Scientist: A lysine in one of the target's loops sits between acidic side chains of our nanobody. The target is a tRNA-binding domain-containing protein: MEHVNPEPATIDAFMSFDIRVGKITKAEKNEKAIKPAYKLYIDFGSDIGEKQSSAQICQNYTEEQLVGKQILAVVNFPPRRVAGFKSEVLVLAAVCGDQGTVLIQPERDVNLGTRML

The starting nanobody is: QVQLVESGGGSVQAGGSLRLSCAASGNTGILADMGWFRQGPGKEREGVASIELKSGTPYYTDSVKGRFTISQDNAKNTIYLQMNSLKPEDTAMYFCAGIKPKRIPYYGSEDYDYWGRGTQVTVSS

Predicted starting complex, target first:
């Protein structure tokens, strides 16, 4: 059967993303970023360690609100520079238009480094 | 394809003003944002300002807030950068850039899909 939609994703492609629970330990604004963004420092537990991420979540969150929050992130992308800041992981978020960007968290706290499947 | 052509660069004394233009042509309807980047002597390319084409919402890096204004003319597929109170530190090659909609957040030059050739701005003391 042929269909005209884009090719569907595969389970192998999904499993290639390593998505882990981490906890934000520090957040500070990236003053070099054009769109407001935080530099996030995230603890993913003893095996993975601390990782950095750039995230455009300033509309909904202060630095104080961010510290201590658990988040989900893809940890196995190559690092890239974002306005001079090394971004090692991609933090997952719902992008809600006028509501801005809203973090995605485990429904309740879990051990750091837990993998999402 | 999208082509971006900058104009309006030049030399000016500190405290002066310049207005840059970037005309977009081709399949411009695919763009979500356009913006300005700059690269000074011996420095990495850095962001300056961007604008969301649908909403008209502008964004600025801290180094230019209050001095630079980005704007758009949708009828001409053109964005502008009004640069006031220029300083020698603003001396750079200024690049126009455009980006298609992305599902993941983007923040820096490595995410932009289309680039102009640049226009030189030189601010003398």
């Amino acid at each position: 059967m042929e269909h005209v939609n884009p090719e569907p994703a595969t389970i192998d492609a999904f499993m290639s993303f390593d998505i882990r629970v981490g906890k934000i330990t520090k957040a500070e604004k990236n003053e070099k970023a054009i769109k407001p963004a935080y530099k996030l420092y995230i603890d993913f537990g003893s095996d993975i360690g601390e990782k950095q991420s750039s995230a455009q979540i300033c509309q909904n969150y202060t630095e104080e609100q961010l510290v201590g929050k658990q988040i989900l992130a893809v940890v196995n992308f190559p690092p890239r520079r974002v306005a001079g800041f090394k971004s090692e992981v991609l933090v997952l978020a719902a992008v809600c238009g006028d509501q801005g960007t809203v973090l995605i968290q485990p429904e309740r706290d879990v051990n750091l480094g837990t993998r999402m499947l | 394809q999208v082509q971006l052509v900058e104009s309006g660069g030049g030399s000016v004394q500190a405290g002066g003003s310049l207005r840059l233009s970037c005309a977009a042509s081709g399949n411009t309807g695919i763009l979500a944002d356009m913006g300005w980047f700059r690269q000074g002597p011996g420095k990495e390319r850095e962001g300056v300002a961007s604008i969301e084409l649908k909403s008209g919402t502008p964004y600025y890096t801290d180094s230019v807030k209050g001095r630079f204004t980005i704007s758009q003319d949708n009828a001409k597929n053109t964005i502008y950068l009004q640069m006031n109170s220029l300083k020698p530190e603003d001396t750079a090659m200024y690049f126009c850039a455009g980006i298609k909609p992305k599902r993941i957040p983007y923040y820096g030059s490595e995410d932009y899909d289309y680039w102009g050739r640049g226009t030189q701005v030189t601010v003398s003391s």

Numbering runs sequentially along each chain, not by an antibody scheme. What holds them together?

Colleague: All structures and outcomes here are predictions, and real binding may differ. That lysine, target K35, forms salt bridges with binder D33 and E52. Binder F37, S50, Y59 and T61 surround target I34, while CDR3 reaches target Q56, R80, R81 and L90.

Scientist: What does the first trial, Y106H in CDR3, do?

Colleague: Predicted affinity is about the same, so the start remains the running best. The tyrosine only grazes target Q56, and the histidine's backbone hydrogen bond to target R80 brings no evident gain.

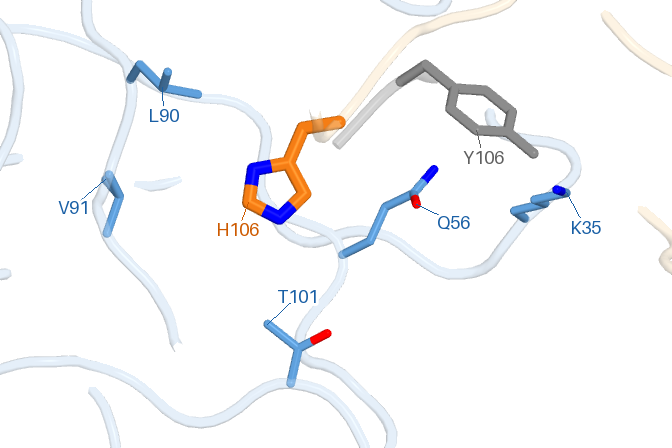
Y106H near target Q56 and L90, with the old side chain gray, the new one orange and target residues blue. Each close-up shows one of several predicted models, with close polar atoms joined by dashes; a bond that most other predictions lack is treated as absent in the text.

Scientist: And I104F, in the same loop?

Colleague: It comes out level in the prediction and is not kept. Both side chains rest against target L90, so the larger ring seems to add little.

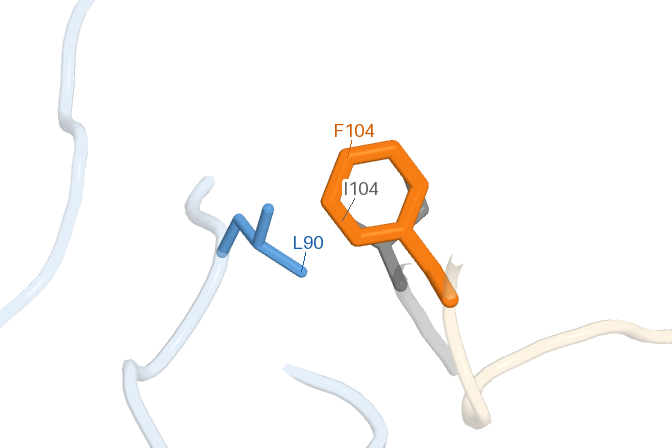
I104F beside target L90.

Scientist: What about D33V+Y59E+Y106R, one replacement in each CDR?

Colleague: That is predicted to bind far more weakly, and no reliable pose emerges. Valine cannot keep D33's salt bridge to target K35, and glutamate lacks the ring Y59 lays against target I34, K35 and P36. Either could matter, as could the arginine.

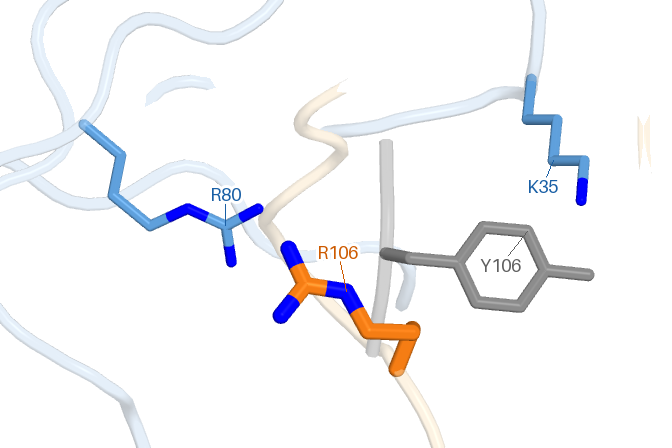
Y106R with target K35 and R80.

Scientist: How does Y107W in CDR3 fare?

Colleague: Predicted binding is essentially unchanged, so the start stays. Tyrosine packs against target Q56, whereas the bulkier tryptophan merely brushes K35, Q56 and R80.

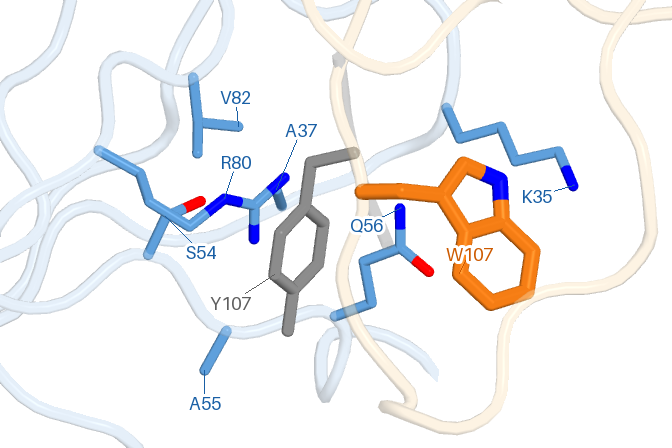
Y107W among target K35, Q56 and R80.

Scientist: What happens with A32G+S50D+K102R, across all three CDRs?

Colleague: Predicted affinity is much higher, making this the running best. Binder position 32 has no steady contact before or after, and D50 touches target I34 as the serine does. Unlike the lysine, R102 engages the target, hydrogen bonding to Q56, though it lies near the like charge of K35. The pose also shifts: binder Y106 now packs on target Q56, pairs backbones with it and hydrogen bonds to the V91 backbone. That seating may explain the gain, but no single replacement can be credited.

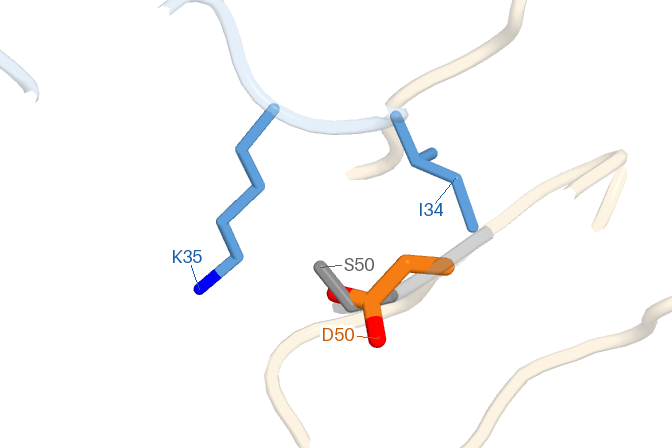
S50D beside target I34 and K35.

Scientist: From there, what does Y59K+Y106G do?

Colleague: It is computed to be highly unfavorable, with no dependable pose. In the running best, Y106 lies against target Q56, L90, V91, A93, V95 and T101, a largely nonpolar surface that glycine cannot cover. Lysine at 59 also trades a ring for a positive charge near target K35. Both could contribute.

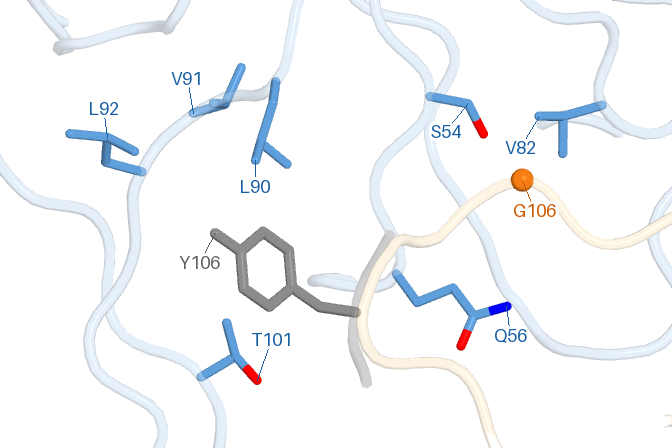
Y106G laid onto the earlier design's pose, with target Q56, L90, V91 and T101.

Scientist: And Y107E in CDR3?

Colleague: This is predicted to strengthen binding and becomes the running best. In the shifted pose, the tyrosine packs on target R80 and L90. Glutamate still lies against R80 and adds a salt bridge, so complementary charge probably helps. Binder E110 also gains contact with target A83.

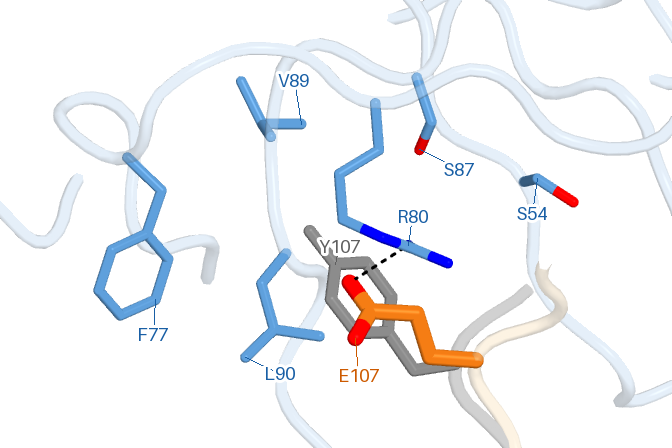
Y107E with target R80 and L90.

Scientist: What about P105Y nearby?

Colleague: Predicted affinity is far lower. Proline sits against target V95, while tyrosine only skims Q56. Binder E107 gains a backbone hydrogen bond to target S54, but Y106 loses its packing on Q56. The rigid proline may help position its neighbor.

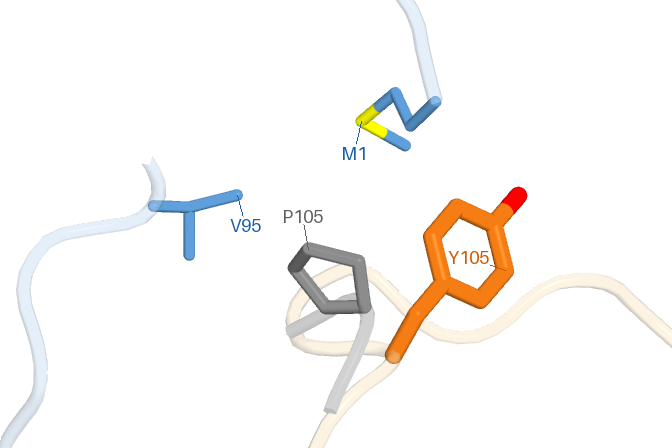
P105Y with target M1 and V95.

Scientist: How does I99E+G108P, both in CDR3, turn out?

Colleague: It comes out ahead in the prediction and is the new running best. Neither residue at 99 touches the target steadily. Proline keeps the glycine's backbone hydrogen bond to target R80 and adds packing on S54, Q56 and V82. Binder E110 leaves target A83 to lie along R80 and R81, hydrogen bonding to the R81 backbone. Proline plausibly fills space and stiffens the loop, though E99 may contribute too.

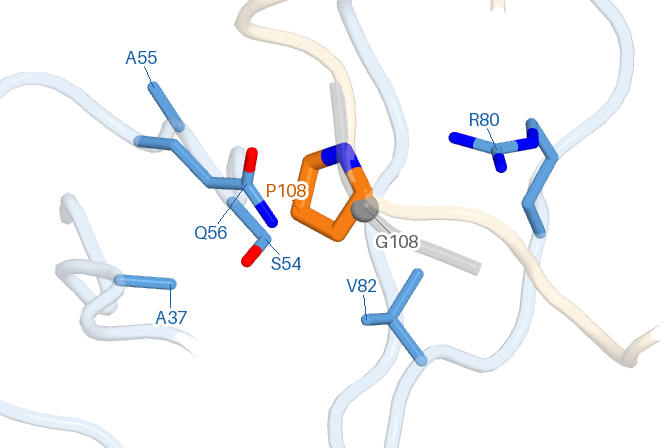
G108P among target S54, Q56, R80 and V82.

Scientist: What does D50V in CDR2 do?

Colleague: The variant is predicted to bind more weakly. In the running best, D50 forms a salt bridge with target K35. Valine packs on target I34 instead, and framework residues F37 and T61 lose their contact with it. Binder E52 gains packing on K35, which apparently cannot replace the charge pair.

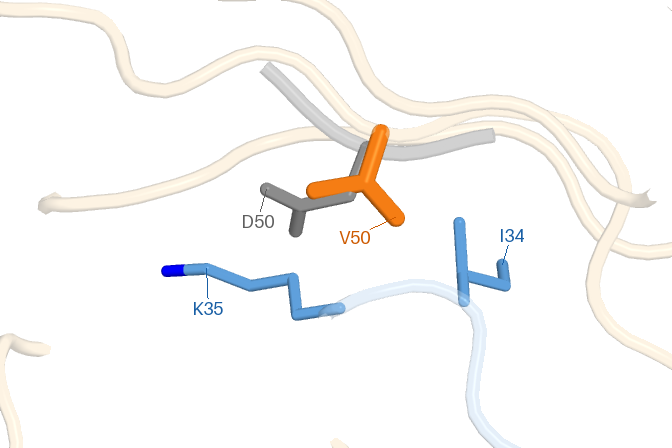
D50V beside target I34 and K35.

Scientist: And P105H in CDR3?

Colleague: It falls far behind in the prediction. Histidine keeps the contact with target V95 and hydrogen bonds to T101, and binder P108 reaches target A55, but E110 loses its bond to the R81 backbone. Together with the tyrosine result, this suggests proline matters for the loop's shape.

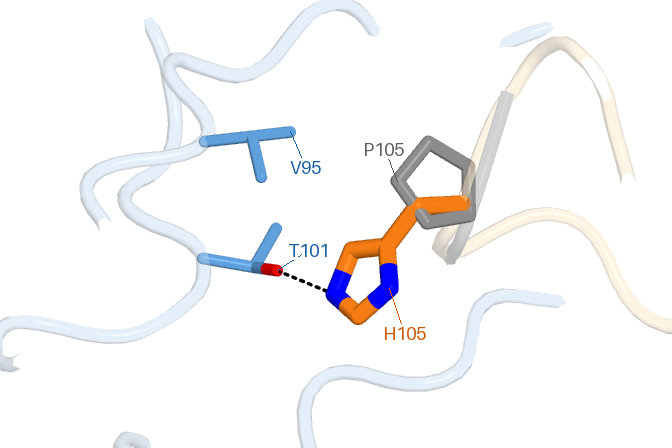
P105H with target V95 and T101.

Scientist: What about E52W+E110D, in CDR2 and CDR3?

Colleague: The pair is computed to be unfavorable. Tryptophan gives up the salt bridge to target K35 and finds no steady partner. The shorter aspartate leaves target R80 and R81 for V82 and the A83 backbone. Binder D50 and P108 gain packing on target K35 and A55 respectively, but I104 loses L90. Either replacement could be responsible.

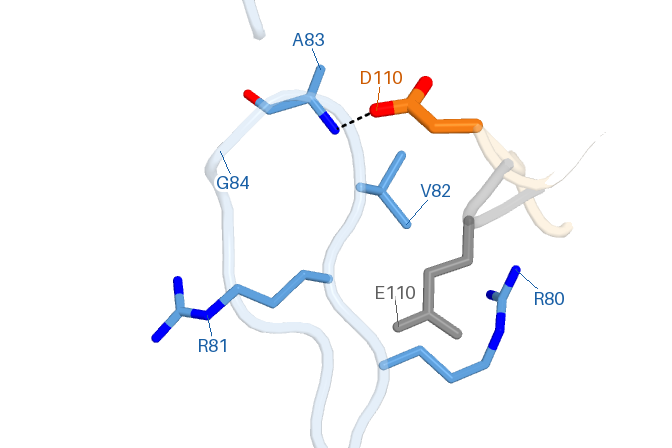
E110D with target R80, R81, V82 and A83.

Scientist: How does Y59D+Y112F, in those same loops, compare?

Colleague: Predicted affinity is lower. Aspartate still touches target I34 and K35 but misses P36, and phenylalanine loses Y112's faint contact with I34. Binder E52's salt bridge to K35 and E110's packing on R81 also disappear. An acid near K35 may not substitute for the ring, though the replacements are not separated.

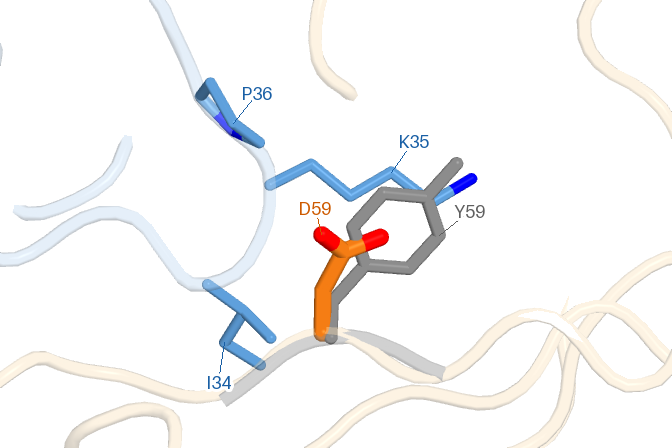
Y59D with target I34, K35 and P36.

Scientist: What happens with P108L+Y112R in CDR3?

Colleague: This is predicted to weaken binding. Leucine keeps the proline's contacts and extends to target A37 and A55, while arginine, like the tyrosine, just grazes I34. However, binder E107 loses target L90, and E110 loses R81. Extra bulk may displace the loop, or the added positive charge may suit this basic site poorly.

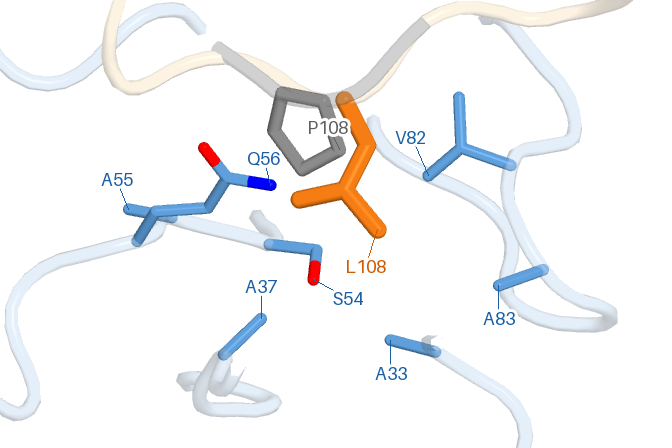
P108L among target A37, S54, A55, Q56 and V82.

Scientist: And S109D, also in CDR3?

Colleague: It comes out behind in the prediction. Serine and aspartate both make only glancing contact with target R80 and V82, so the contacts do not explain the loss.

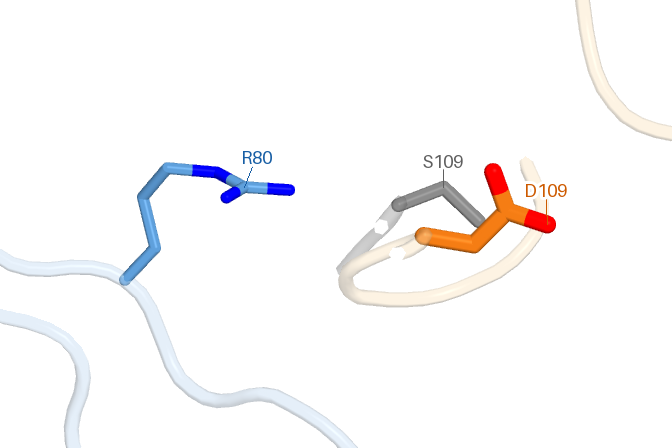
S109D near target R80.

Scientist: What does Y59I+E107V, in CDR2 and CDR3, do?

Colleague: It is predicted to bind much more weakly. Isoleucine keeps target I34 but loses K35 and P36, and valine keeps target L90 but gives up R80 and its salt bridge. Binder E99 pairs with K35 as E52 lets go, and I104 and Y106 both lose L90. Both ends of the interface appear to suffer, so neither replacement takes sole blame.

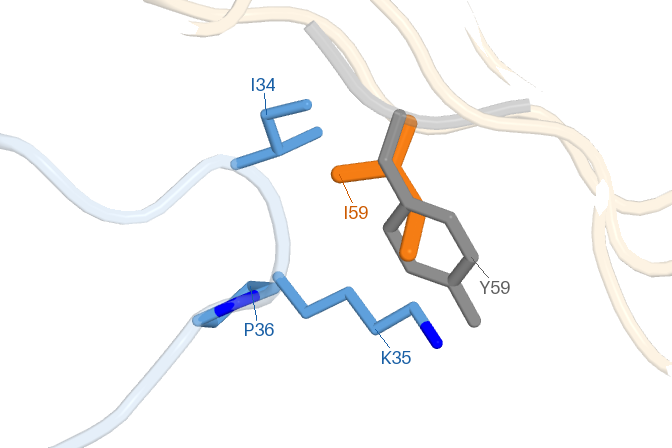
Y59I with target I34, K35 and P36.

Scientist: Which design is best overall?

Colleague: The one carrying A32G+S50D+I99E+K102R+Y107E+G108P. Its predicted affinity is far higher than the start's, and its interface is modelled with confidence: QVQLVESGGGSVQAGGSLRLSCAASGNTGILGDMGWFRQGPGKEREGVADIELKSGTPYYTDSVKGRFTISQDNAKNTIYLQMNSLKPEDTAMYFCAGEKPRRIPYEPSEDYDYWGRGTQVTVSS

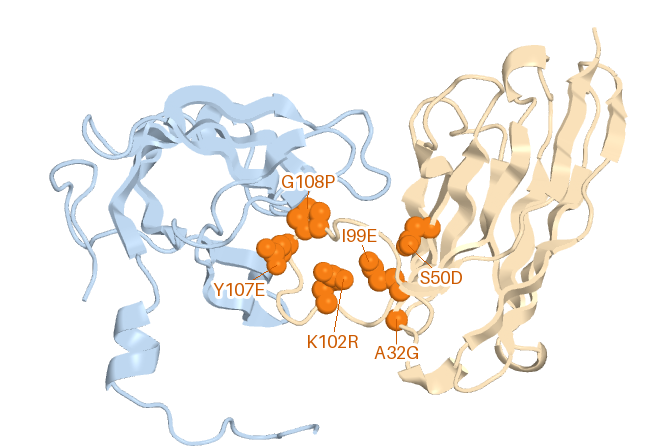
The whole final complex, target pale blue and binder pale orange, with side chains that differ from the start as orange spheres.

Scientist: So what does this target want from a binder?

Colleague: The predictions favor well-placed acids against its basic residues: binder D33, D50 and E52 around target K35, E107 paired with R80, and E110 along R80 and R81. Binder F37, Y59 and T61 cover target I34, with Y59 extending across K35 and P36. Every variant lacking that tyrosine is predicted to bind more weakly, though each carries other replacements.

In CDR3, they favor a hydrophobic residue at 104 against target L90, proline at 105 against V95, and compact proline at 108 against S54, Q56 and V82. Tyrosine suits 106, where it covers the surface from L90 to T101 and hydrogen bonds to the V91 and A93 backbones. They argue against aromatic replacements for P105, trading the acid at 50 for a hydrophobe, and adding an acid at 109, where it finds no salt bridge.